Reshaping a nanobody against a putative arsenate reductase

The target is a putative arsenate reductase from Gammaproteobacteria: MRLYYNPRCSKSRTALSLLEDAGQVVEVVDYLKAPPGAAELASLIEALDTAPASLVRTTDTAFADSGYTENTLDRDSVVTLLVAQPALMQRPLLVTDTAALIARPPERLFELIDSRQDTHS

The starting nanobody, our first baseline, is: QVQLVESGGALVQPGGSLRLSCAASGFTGTALLSRWYRQAPGKEREWVAGITYFRGRTSYEDSVEGRFTISRDDARNTVYLQMNSLKPEDTAVYYCTKLVYDESREKVYNYWGQGTQVTVSS

Here is the predicted structure of the unmutated complex.
């Protein structure tokens, strides 16, 4: 599984800590240092169980300045926007082979944890 | 203190049904995941089923899928295991667990019950 994360985001740090406490092996992606390309973003949108707009930080002032509104965001416009402005990507984002979840609040990440696996306590 | 108490274990004939209960008390955090495990004499403890608390996703071990159903009643802080079409190989002590997020400590804790005996015998 993979965690898209910003180390300056408290919810991202909490999500990582919860995964570590639960003994989960996760690839951590600092998406500001290694921004996902168009193909990767399209794949993330397909893995989400929510609308493409959920991958965008629509409450950020940079989004208000982008010329998009939440109602105009679709798969293609989200990809275009996040390629140009990776800082607008919603986080933390947990991704498995079959699904993706925006972990806000962070403890929601346990929806995607395989319940068969042992967890630390 | 979180306490988990299993109940409902009994002796039943093959093909019978039971409902196990796992009552939680002293809960002060956010429930994340509840699971059922079982341990037969002389065998390793094995995972049986799980249910999540955000979306209520359920999962089952292959040998029980279609026969067992995990569910929860949040008002009673209770998780259930409905066991149908019981077989002698289902004979075990059944344990429940609860994964709980403690926001004040920013930690996840996994709690265990003491178990309830299920015996399937003719």
């Amino acid at each position: 599984m993979r965690l898209y994360y910003n180390p300056r985001c408290s919810k991202s740090r909490t999500a990582l800590s919860l995964l570590e406490d639960a003994g989960q092996v996760v690839e951590v992606v600092d998406y500001l240092k290694a921004p996902p390309g168009a193909a990767e973003l399209a794949s993330l949108i397909e893995a989400l169980d929510t609308a493409p707009a959920s991958l965008v930080r629509t409450t950020d002032t940079a989004f208000a300045d982008s010329g998009y509104t939440e109602n105009t965001l679709d798969r293609d416009s989200v990809v275009t926007l996040l390629v140009a402005q990776p800082a607008l990507m919603q986080r933390p984002l947990l991704v498995t082979d079959t699904a993706a979840l925006i972990a806000r609040p962070p403890e929601r990440l346990f929806e995607l944890i395989d319940s068969r696996q042992d967890t630390h306590s | 203190q979180v306490q988990l108490v299993e109940s409902g274990g009994a002796l039943v004939q093959p093909g019978g049904s039971l409902r196990l209960s796992c009552a939680a008390s002293g809960f002060t955090g956010t429930a994340l995941l509840s699971r059922w495990y079982r341990q037969a004499p002389g065998k390793e403890r094995e995972w049986v089923a799980g249910i999540t608390y955000f979306r209520g996703r359920t999962s089952y071990e292959d040998s029980v899928e279609g026969r067992f159903t995990i569910s929860r009643d949040d008002a009673r802080n209770t998780v259930y295991l409905q066991m149908n079409s019981l077989k002698p190989e289902d004979t075990a002590v059944y344990y429940c667990t609860k994964l709980v997020y403690d926001e004040s400590r920013e930690k996840v804790y996994n709690y265990w019950g003491q178990g309830t005996q299920v015996t399937v015998s003719s």

The site combines helical target residues, including the hydrophobic Leu18 and Phe110 and the acidic Glu107 and Glu111, with a polar loop around Ser115. All three of the nanobody's binding loops, CDR1 to CDR3, reach it. Numbering is sequential along each chain, without an antibody scheme. Every structure and binding effect here is computed rather than measured.

Q: What does Thr52Asn do in CDR2?

A: It is predicted to diminish binding. Thr52 rests against target Glu111 and hydrogen-bonds to it. Asparagine may not reproduce that fit in this baseline, but the mutant cannot be placed reliably, so its contacts are unknown.

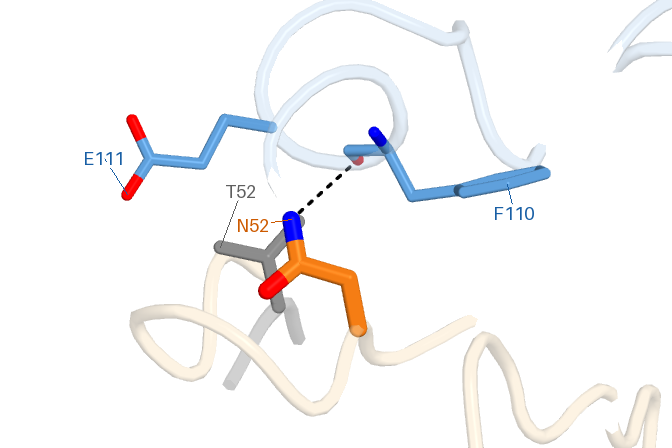
Thr52Asn beside target Phe110 and Glu111, with the old side chain gray, the new one orange and target residues blue. Throughout, dashed lines are the polar contacts of just the one model drawn; a bond that most other predictions lack is treated as absent in the text.

Q: How does Val108Asp fare in CDR3?

A: Predicted affinity is far lower. Val108 lies against target Phe110, and a carboxylate would probably pay heavily for shedding water beside that ring. No dependable pose emerges.

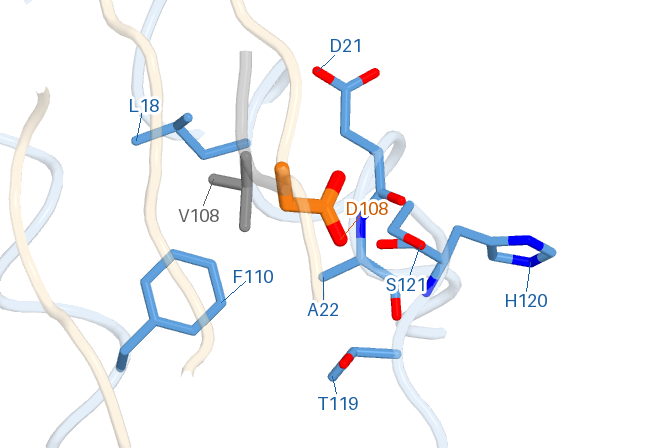
Val108Asp laid onto the baseline pose, near target Leu18, Asp21 and Phe110.

Q: Back in CDR2, what about Thr52Leu?

A: The modelled interaction gets much weaker, and the pose is uncertain. Leucine is bulkier and lacks a hydroxyl to offer target Glu111, and either change could contribute.

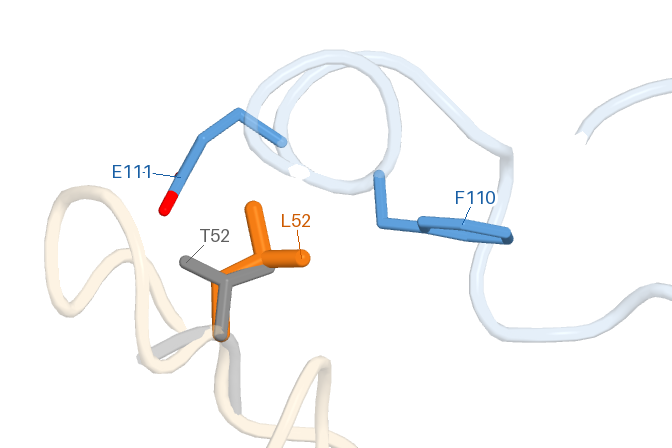
Thr52Leu laid onto the baseline pose, beside target Phe110 and Glu111.

Q: What follows from Phe54Tyr/Leu99Ile?

A: This mutant ranks far worse. In the baseline, CDR2's Phe54 meets target Arg108 and Glu111, while CDR3's Leu99 meets target Phe110 and Thr119. The added hydroxyl or the altered branching may fit poorly, but we have no trustworthy structure and cannot separate them.

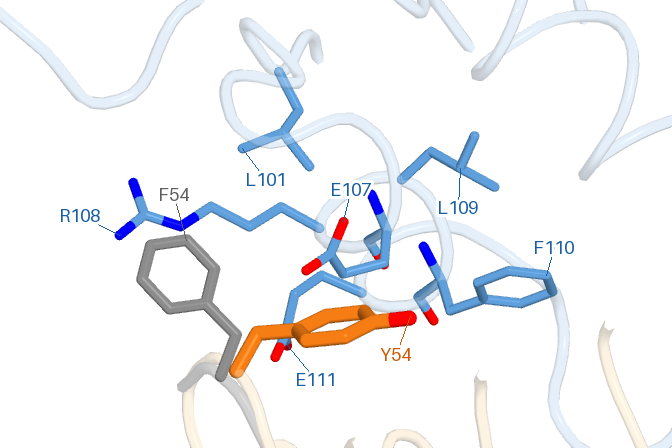
Phe54Tyr overlaid on the baseline pose, near target Arg108 and Glu111.

Q: What happens in CDR1 with Leu33His/Arg35Asn?

A: Predicted binding falls sharply. Both original residues touch target Ser115, and Arg35 hydrogen-bonds to target Thr119 and the backbone of Ser115 and Gln117. The new arrangement is unresolved. Asparagine is probably too short to span that loop, though histidine may share the blame.

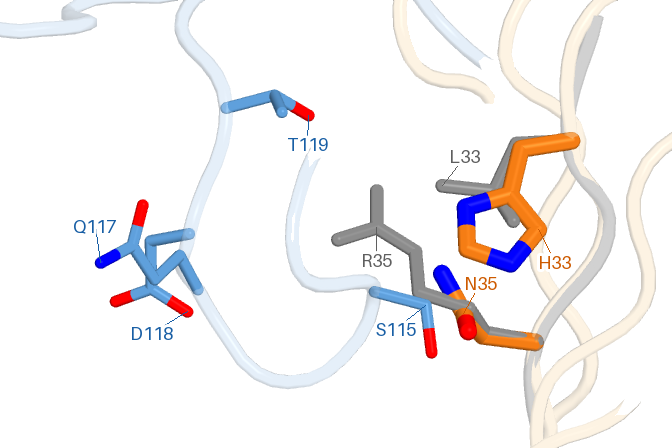
Leu33His/Arg35Asn overlaid on the baseline pose, near target Ser115, Gln117 and Thr119.

Q: And Thr30Arg, in the same loop?

A: It ranks far worse. Thr30 only grazes target Glu107. Arginine might seem a natural partner for that acid, yet no reliable complex results, and the contacts do not explain the loss.

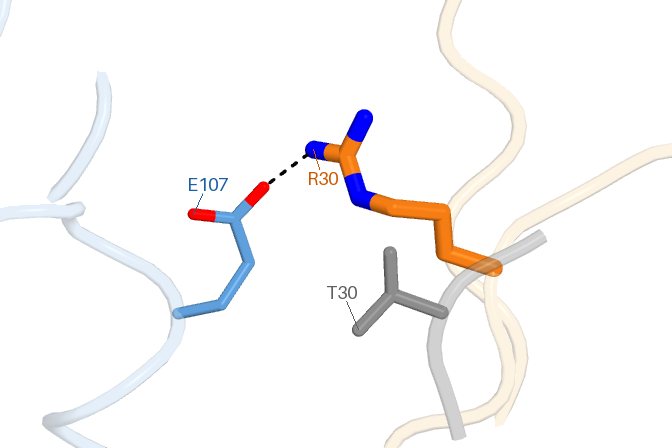
Thr30Arg beside target Glu107.

Q: What does Arg35Tyr do on its own?

A: It greatly diminishes predicted binding and leaves the placement in doubt. A rigid, neutral ring presumably cannot replace the hydrogen bonds that arginine's flexible, donor-rich side chain makes to the target loop.

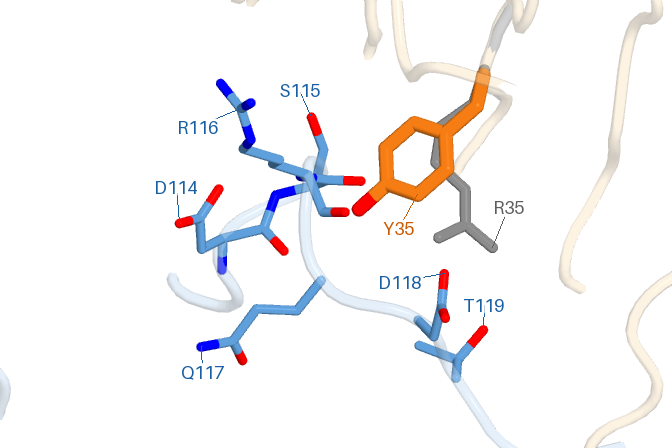
Arg35Tyr laid onto the baseline pose, along target Asp114 to Thr119.

Q: How about Leu33Arg/Lys107Tyr?

A: The modelled interaction is much weaker, with no settled pose. Leu33 sits against target Ser115, and CDR3's Lys107 just reaches target Asp21. Crowding the target loop or removing a positive charge near an acid could each be responsible.

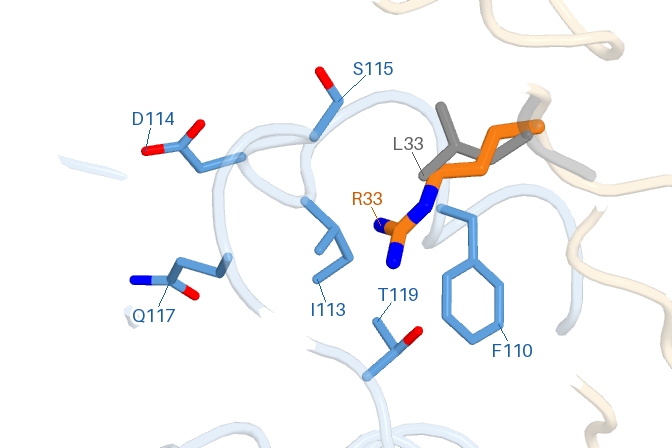
Leu33Arg overlaid on the baseline pose, near target Phe110, Ile113 and Ser115.

Q: What comes of Leu32Val/Phe54Trp?

A: It is predicted to boost binding and becomes the baseline. In CDR1, Val32 keeps leucine's contacts with target Glu107 and Phe110. Trp54 retains those with target Arg108 and Glu111, including its backbone hydrogen bond to the latter, and its larger ring also reaches target Leu101. Binder Lys107 gains a salt bridge to target Asp21, which binder Val108 now touches too. Target Ser115, however, loses its packing with binder Arg35 and its hydrogen bond with binder Ser59. Neither replacement can be credited alone.

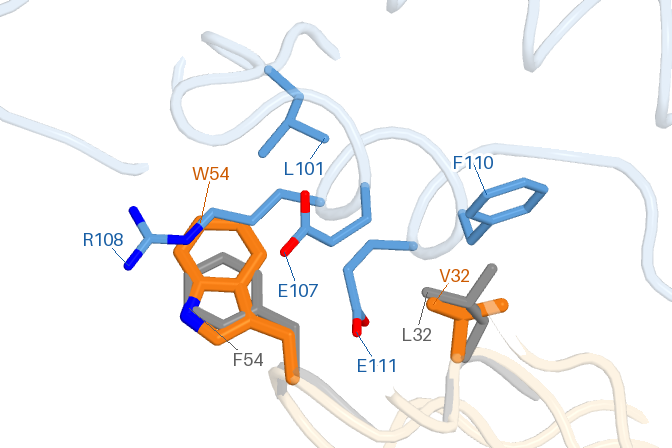
Leu32Val/Phe54Trp with target Leu101, Glu107, Arg108, Phe110 and Glu111.

Q: Where does Gly50Leu/Tyr101Ile take us?

A: Predicted affinity is far lower. CDR2's Gly50 skims target Ser115, where leucine may lack room. CDR3's Tyr101 lies across target Leu18 and Glu107, which isoleucine may cover less well. Without a credible pose, both remain guesses.

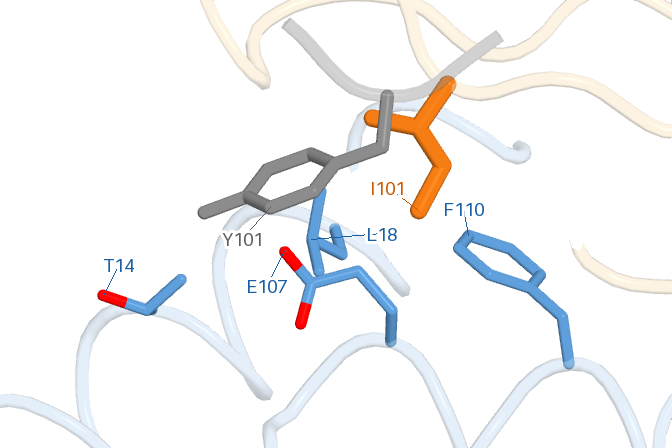
Tyr101Ile near target Thr14, Leu18, Glu107 and Phe110.

Q: What about Tyr101Asn/Asn110Lys, both in CDR3?

A: This ranks far worse and cannot be positioned with confidence. Binder Asn110 has only glancing contact with target Thr119 and Ser121. Losing the tyrosine ring against target Leu18 is a plausible cause, but the lysine could also matter.

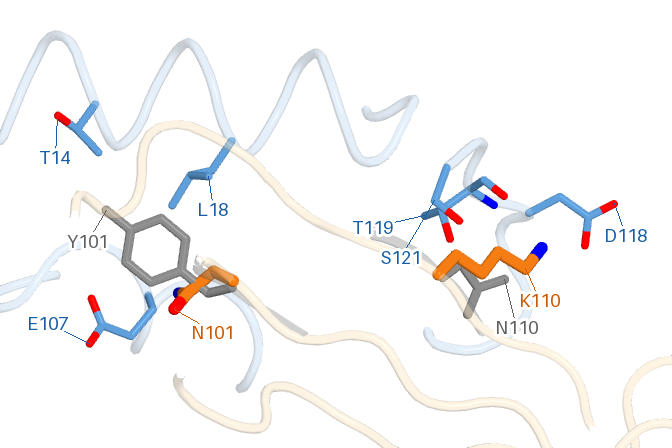
Tyr101Asn/Asn110Lys laid onto the baseline pose, near target Leu18, Glu107, Thr119 and Ser121.

Q: What does Thr52Asn do in the present baseline?

A: Predicted affinity is far higher, and this mutant becomes the baseline. Threonine's contacts with target Glu111 give way to a hydrogen bond from Asn52 to the backbone of target Phe110, and the pose shifts. Binder Arg35 gains a salt bridge to target Asp118 while losing its bond to Thr119. Framework Trp47 exchanges its hydrogen bond with target Ser115 for one to that residue's backbone, and target Glu107 now meets binder Trp54 instead of Val32. The same replacement ranks worse in the starting nanobody, so Val32, Trp54 or both apparently make this arrangement accessible.

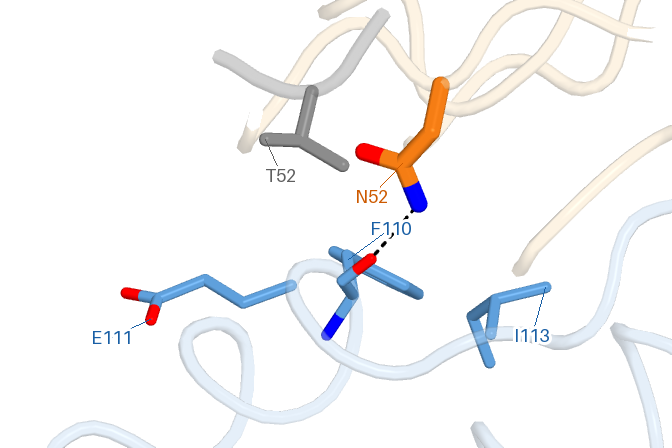
Thr52Asn with target Phe110, Glu111 and Ile113.

Q: How does Trp54Tyr/Asn110Asp compare?

A: The modelled interaction gets weaker. The smaller Tyr54 keeps target Phe110 and Glu111 but loses Glu107. Binder Asp110 hydrogen-bonds to target Thr119, whereas asparagine only brushes Asp118, and binder Arg35 loses its salt bridge to that acid. Less ring surface or more negative charge may outweigh new contacts elsewhere with target Ile113 and Ala22.

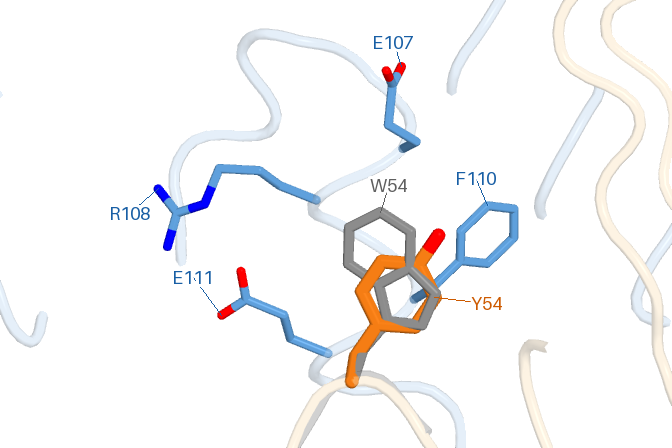
Trp54Tyr with target Glu107, Arg108, Phe110 and Glu111.

Q: What is the effect of Arg55Lys/Leu99Asp?

A: It is predicted to diminish binding. CDR2's Arg55, although close to the positive target Arg108, forms salt bridges with target Asp49 and Glu111, and lysine keeps only the latter. Leu99 nestles against target Ala22, which aspartate hardly reaches. Either loss could explain the result, despite added contacts with target Ile113.

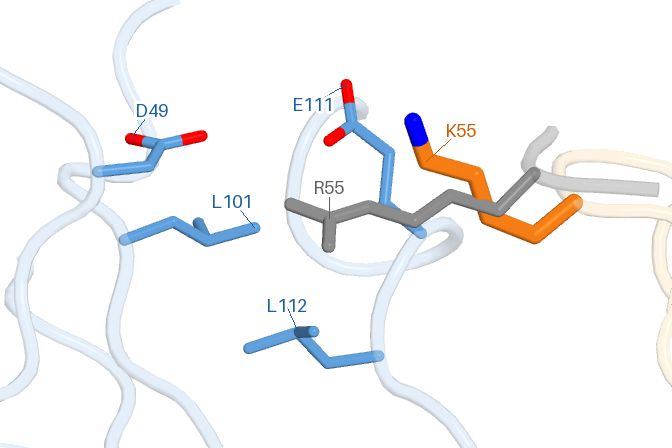
Arg55Lys with target Asp49, Leu101, Glu111 and Leu112.

Q: What happens with Asn52Met/Val108Leu?

A: It ranks far worse, with no convincing pose. Methionine cannot supply asparagine's hydrogen bond to the target backbone. Val108 fits against target Asp21 and Phe110, its backbone bonding to Asp21, and the longer leucine may disturb that fit.

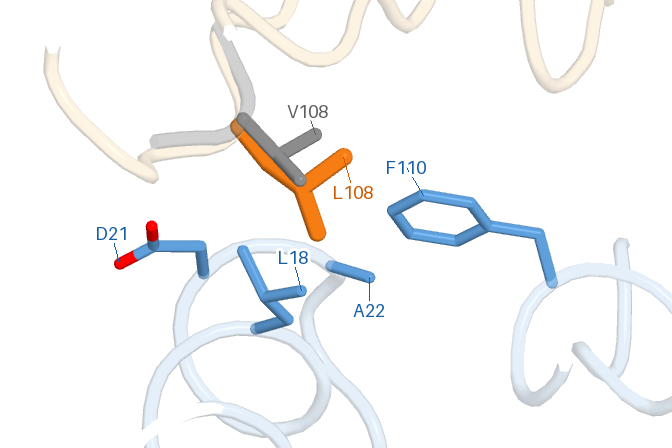
Val108Leu overlaid on the baseline pose, near target Leu18, Asp21, Ala22 and Phe110.

The best design carries Leu32Val/Thr52Asn/Phe54Trp, and its predicted binding is far stronger than the start's: QVQLVESGGALVQPGGSLRLSCAASGFTGTAVLSRWYRQAPGKEREWVAGINYWRGRTSYEDSVEGRFTISRDDARNTVYLQMNSLKPEDTAVYYCTKLVYDESREKVYNYWGQGTQVTVSS

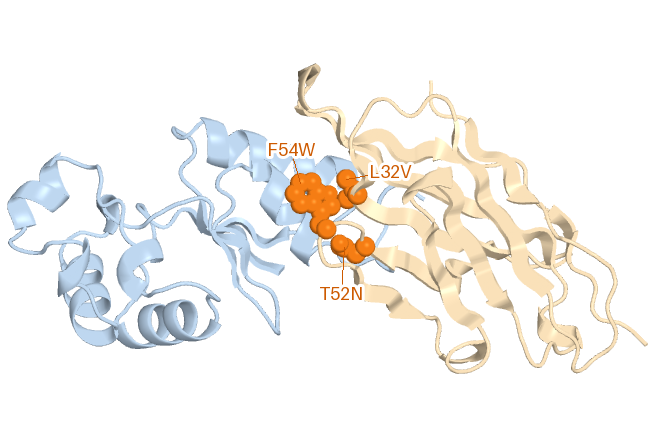
The final complex, with the target pale blue, the binder pale orange and side chains that differ from the start as orange spheres.

What, then, does this target want? Around its Phe110 and neighbouring helical surface, the predictions favor compact hydrophobic residues and broad rings: binder Val32, Val108, Trp54 and Tyr101. Of these positions, only 108 is tested alone. They also favor arginine at binder position 35, reaching the target's loop backbone and Asp118, and probably at 55, spanning target Asp49 and Glu111. Binder position 52 does best with a small hydrogen-bonding side chain, with asparagine preferred once Val32 and Trp54 are present.

The predictions argue against an acid at binder position 108, arginine at 30, tyrosine at 35 and long hydrophobic side chains at 52. More tentatively, they favor keeping the binder's leucines at 33 and 99.